# Side-chain swaps in a minibinder against MraZ

The target was the transcriptional regulator MraZ from Alphaproteobacteria.

Target sequence: MKTFIGTFVNKIDAKGRISVPAPFRMVVQAKGLAGIALYPSLTDPCIEGCGLDRIETLAESLPDDALPGVKQDAIAHLIIGTARETPFDGGGRIVLPEDFMAKAGLTDKGAFVGKGRSFQIWEPAALADAQAAMMRRLAAARRAELDGSGGPGT

Starting binder sequence: SLFDVLSEAEVFEVNKKYAQRLNEANKEGSEAKFARATLDYADDFGTTAAFDFVNLFKAYIENGLDLDDPEVLDAFAQHFLDFMKAQKAHQ

Co-folded model of the target and the binder:
Amino acid sequence: MKTFIGTFVNKIDAKGRISVPAPFRMVVQAKGLAGIALYPSLTDPCIEGCGLDRIETLAESLPDDALPGVKQDAIAHLIIGTARETPFDGGGRIVLPEDFMAKAGLTDKGAFVGKGRSFQIWEPAALADAQAAMMRRLAAARRAELDGSGGPGT
Amino acid sequence: SLFDVLSEAEVFEVNKKYAQRLNEANKEGSEAKFARATLDYADDFGTTAAFDFVNLFKAYIENGLDLDDPEVLDAFAQHFLDFMKAQKAHQ
């Protein structure tokens, strides 16, 4: 199974170029792809990344006559309409679109986070904040079990 | 981090035990048990490693791989060990 996994921090140069981690490049290259598709996250202050095949799969799932107001169709349309293909250069780097960087708060470093079939690129301090918030939520969930109010579901 | 003090074989076995704990919690629908396993992993290997581990676990579930199958469990434990080794080499 070829999977985007792990967290890697790389520098962003003055031209907006960032090295894609070798394990992530290998996942994409194993599919015969020469780069990655990027789009702004709808839910987090980060850039979403995947192989172009995943965008094509999403596009193939949309009906030609999709009805206005269907939530799933609207989300898929936004992703397809904002997605940018970014080829690898000879050094395994991609150019981050300036508008995507601005929306995600990226400046001089980006943290790649593997999510399985896709990955994310975060500003490192924002990622650390999100992880700290998740740790607090996990600690609250564990305390609820100790109090008996969060007991296991059957 | 226990990765710096344990042998590869020991890390493999620890990863198997944590994957079993996450799998049992997931099957039961127990957020509390899942949180406990995640917090314990973070204590042993660091916060980022714990989230990377959970992300790999979720990827296996989403691909329909059954962690009750010993071959799948071994593959998962080795998969994350290989990532840990690659990440250390990246530094």

All structures and binding changes described here came from computational modelling, and none was measured.

## Step 1: Y60V

The Y60V variant was predicted to bind far more weakly than the starting design, which remained the baseline. In helix 3 of the binder, Y60 had rested against the target's M1. With valine there, the complex could not be modelled reliably. The short, branched side chain probably could not replace the broad surface that an aromatic ring offers to methionine.

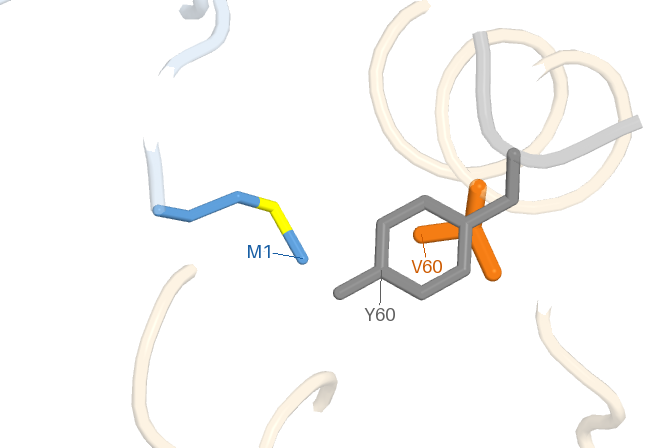
The Y60V swap, with the old side chain in gray, the new one in orange and target residue M1 in blue. Here and below, any dashes link polar atoms that lie close in one sampled model; the description keeps to bonds found in a majority of the models.

## Step 2: E28D

Against the baseline, the computed outcome for E28D was a wash, and the swap was not kept. Neither glutamate nor aspartate at this position in binder helix 1 made lasting contact with the target. Shortening the side chain while preserving its charge apparently mattered little to the interface.

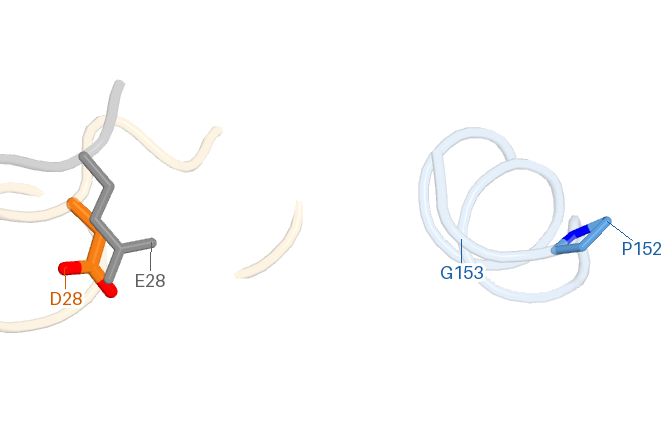
The E28D swap, shown with target residues P152 and G153.

## Step 3: A32L

A32L gave a much looser binder in the model and was set aside. Leucine, like alanine, touched the target's E145 from binder helix 2. Elsewhere, however, binder F51 lost contact with target L138, and binder H90 with target F8. These losses suggested that the extra bulk had shifted the way the binder sat.

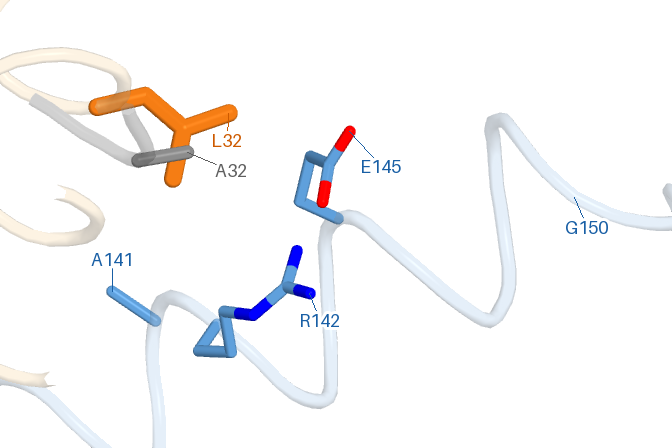
The A32L swap, shown with target residues A141, R142, E145 and G150.

## Step 4: F51T

With F51T in place, the binder was expected to hold the target more loosely, so the baseline stood. From binder helix 3, F51 had spanned Q131, M134, M135 and L138, a largely nonpolar patch of target helix. Threonine still touched M134 and formed a hydrogen bond to Q131, but no longer reached M135 or L138. The new bond apparently did not repay the lost hydrophobic packing.

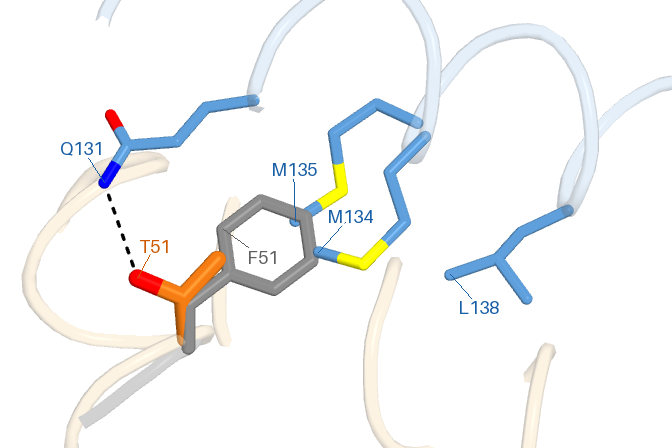
The F51T swap, shown with target residues Q131, M134, M135 and L138.

## Step 5: D52G

The D52G substitution sharply reduced predicted affinity and was dropped. In binder helix 3, D52 had lain against the target's G6 and formed hydrogen bonds with its T7, including one to the backbone. The glycine variant had no dependable placement on the target. Glycine lacks the carboxylate that accepted those bonds, and its flexibility may also have weakened the helix.

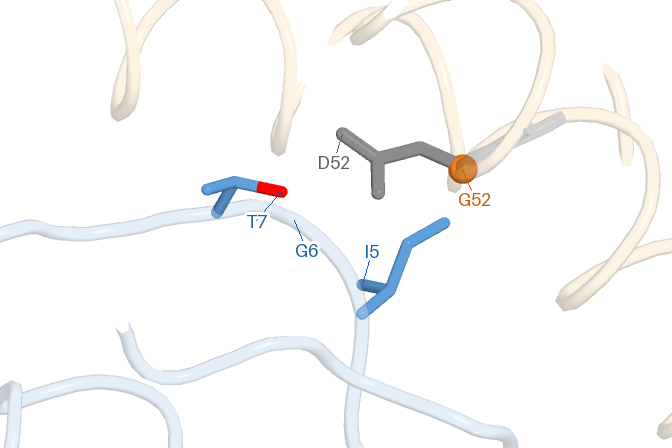
The D52G swap, shown with target residues I5, G6 and T7.

## Step 6: A32K

The A32K variant was predicted to bind more weakly than the baseline, and alanine stayed. Lysine kept the contact with the target's E145 but formed no salt bridge, despite the opposite charges. Binder F51 again lost target L138, while binder R36 came close to the like charge of target R142. As with leucine, a larger residue here seemed to disturb the fit elsewhere.

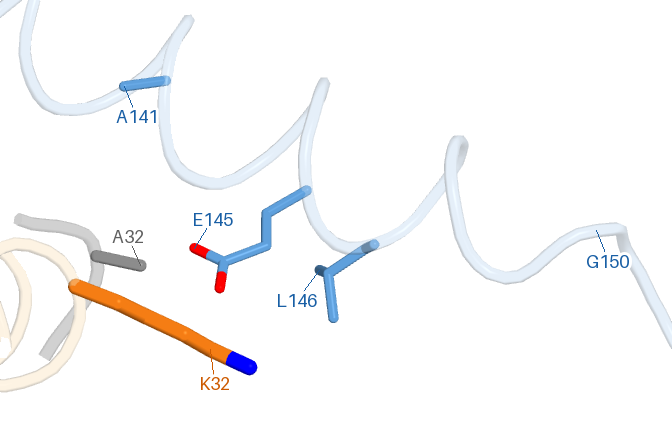
The A32K swap, shown with target residues A141, E145, L146 and G150.

## Step 7: F51V

For F51V, the modelled outcome was a large loss relative to the baseline, which was retained. No trustworthy binding arrangement emerged. Valine preserved the nonpolar character of the position, but was probably too short to cover the target patch from Q131 to L138 as the ring had done.

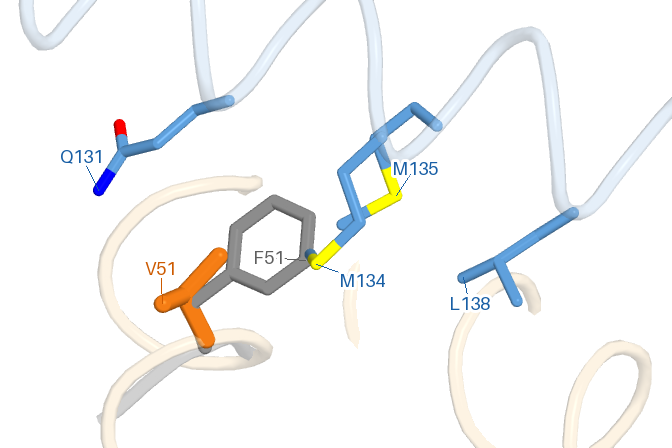
The F51V swap, shown with target residues Q131, M134, M135 and L138.

## Step 8: F51R

F51R yielded a far looser binder by computation and was discarded. The model could not place this variant with confidence. Arginine has ample length, but in the baseline arrangement it would have brought a charge up to the target's M134, M135 and L138. Those side chains could presumably offer little in exchange for the water that a charged group must shed.

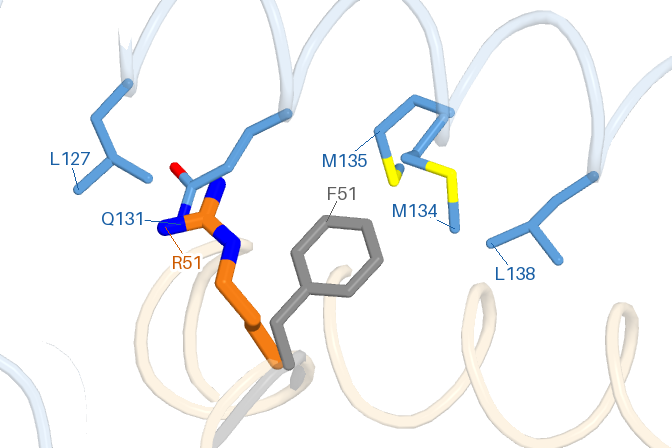
The F51R variant laid onto the baseline's pose, with target residues L127, Q131, M134, M135 and L138.

## Step 9: D52A

Once D52A was introduced, predicted binding became much looser, so aspartate was retained. The position of the binder on the target was again uncertain. Alanine favors helices, so flexibility alone was an unlikely explanation for the earlier glycine result. The simpler inference was that both variants missed aspartate's hydrogen bonds to the target's T7.

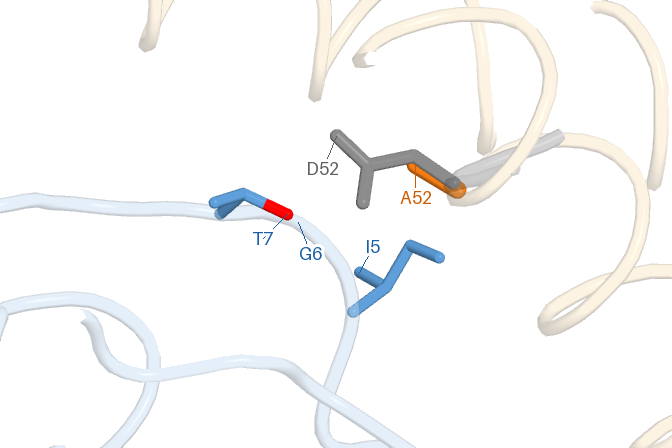
The D52A variant laid onto the baseline's pose, with target residues I5, G6 and T7.

## Step 10: F51P

The F51P substitution greatly lowered computed affinity and was not carried forward. It gave no reliable complex to inspect. Proline removed the ring that had covered the target's nonpolar patch and, lacking a backbone amide hydrogen, may also have distorted binder helix 3.

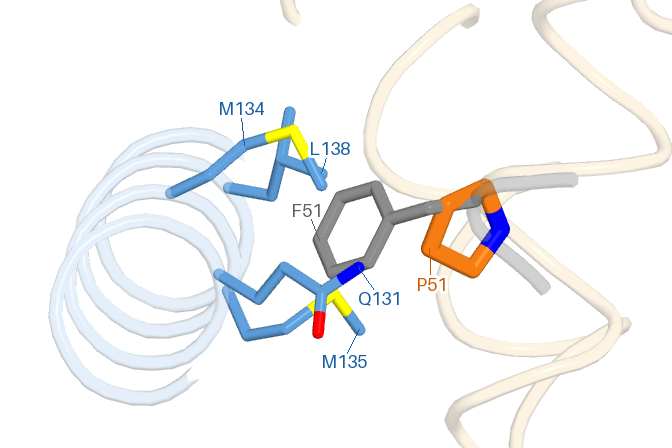
The F51P swap, shown with target residues Q131, M134, M135 and L138.

## Step 11: F51S

The F51S variant was expected to bind far more weakly, leaving the baseline unchanged. Its binding geometry was unresolved. Small, polar serine was presumably a poor partner for the target's M134, M135 and L138. Every replacement tried at this position had given up phenylalanine's size, its nonpolar character or both.

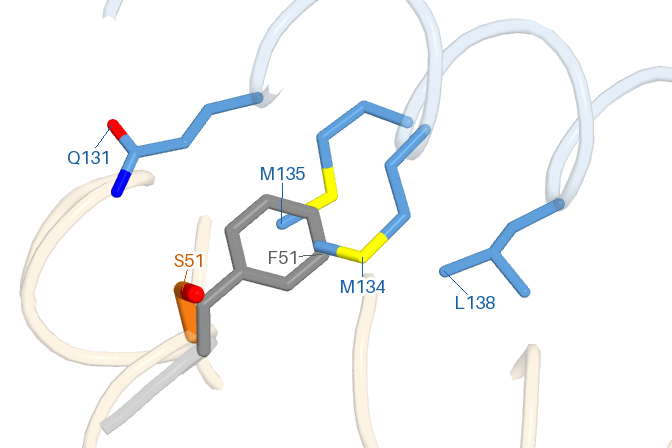
The F51S swap, shown with target residues Q131, M134, M135 and L138.

## Step 12: N63E

The predicted outcome for N63E was a gain, and this variant became the baseline. Asparagine in binder helix 3 had touched the target's M1. Glutamate preserved that contact and added a salt bridge to R117 in a target loop. Its greater reach and negative charge plausibly let it engage both neighbors at once.

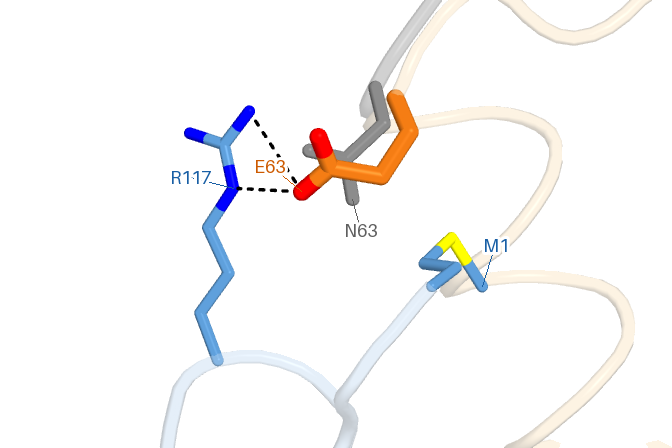
The N63E swap, shown with target residues M1 and R117.

## Step 13: E63Q

E63Q produced a looser binder than the new baseline in the model, so glutamate stayed. Glutamine still lay against the target's M1, but the salt bridge to target R117 was gone. Because the two side chains are nearly the same size, the comparison pointed to charge as the main source of glutamate's advantage.

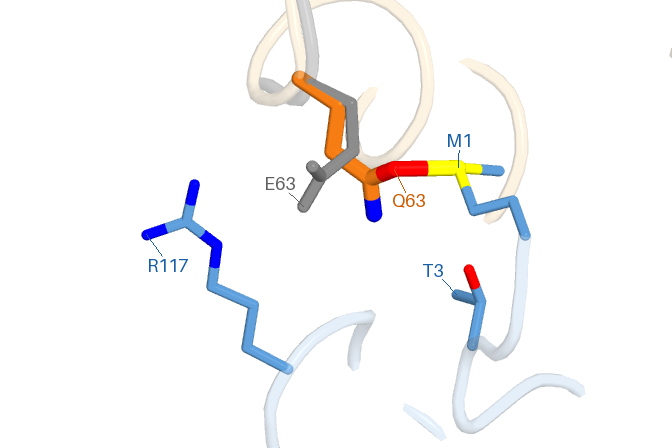
The E63Q swap, shown with target residues M1, T3 and R117.

## Step 14: R36S

With R36S added, the binder was predicted to hold the target more tightly, and the swap joined N63E in the baseline. Arginine in binder helix 2 had leaned on the target's R142 and formed a salt bridge with its E145. Serine kept the R142 contact and gave up the bridge, while binder E62 gained a backbone hydrogen bond to target R117.

Removing a positive charge beside R142 may have relieved repulsion, or the smaller residue may have let the binder settle differently. The contacts could not distinguish these explanations.

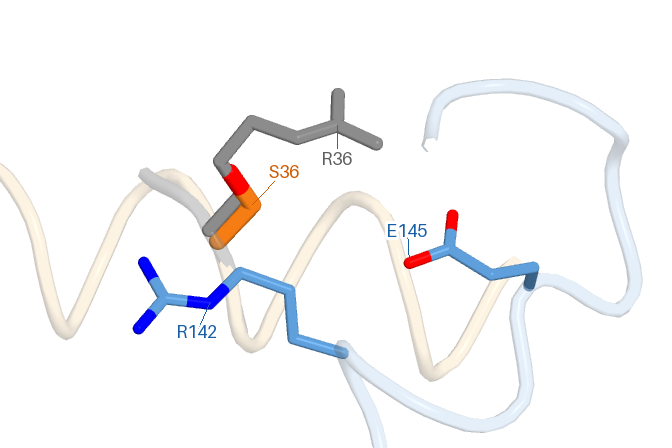
The R36S swap, shown with target residues R142 and E145.

## Step 15: A42I

The A42I substitution was roughly neutral for computed affinity and was not adopted. Both residues touched the target's M135 from binder helix 2. With isoleucine, binder L39 lost target M135, binder T48 lost its hydrogen bond to target Q131, and binder F83 lost target F8. The contacts did not explain why these losses cost so little.

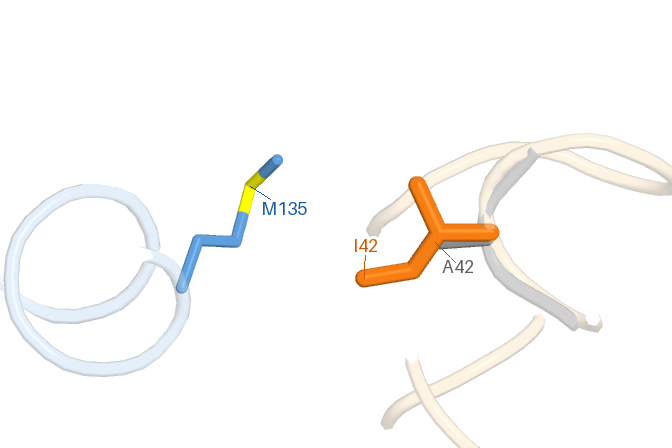
The A42I swap, shown with target residue M135.

## The design with N63E and R36S

The best design of the series carried N63E and R36S. Its complex was modelled with confidence, and its predicted binding was far stronger than that of the starting design.

Final binder sequence: SLFDVLSEAEVFEVNKKYAQRLNEANKEGSEAKFASATLDYADDFGTTAAFDFVNLFKAYIEEGLDLDDPEVLDAFAQHFLDFMKAQKAHQ

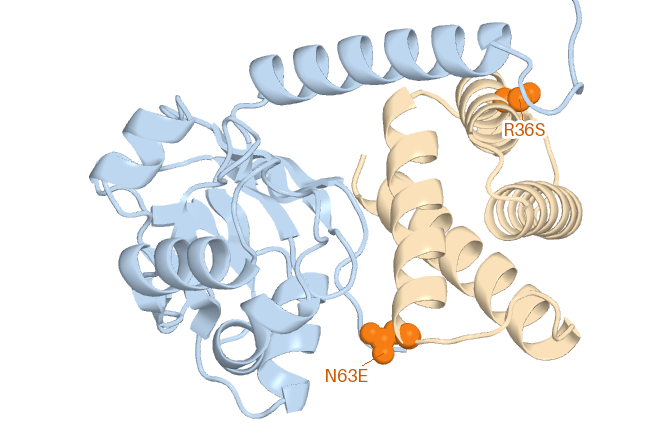
The whole final complex, with the target in pale blue, the binder in pale orange and the side chains that differ from the start as orange spheres.

## What the predictions favored against MraZ

On the target's helical face, the predictions favored a large aromatic residue at binder position 51, covering target Q131, M134, M135 and L138. Smaller, polar, charged and helix-breaking replacements all fared worse. Binder A35, T38, L39, A42 and T47 extended this packing, although only A42 among them was varied.

Near the target's N terminus, the model preferred aspartate at binder position 52, hydrogen-bonded to target T7, and tyrosine at position 60, against target M1. Trimming either was very costly. Beside target R117 it favored a negative charge at binder position 63, and binder E62 also formed a salt bridge to that arginine in the final complex.

Near target R142 and E145, the predictions favored small binder residues: alanine at 32 and serine at 36. Bulky or positively charged side chains were best avoided at these two positions, even when a salt bridge to E145 was available.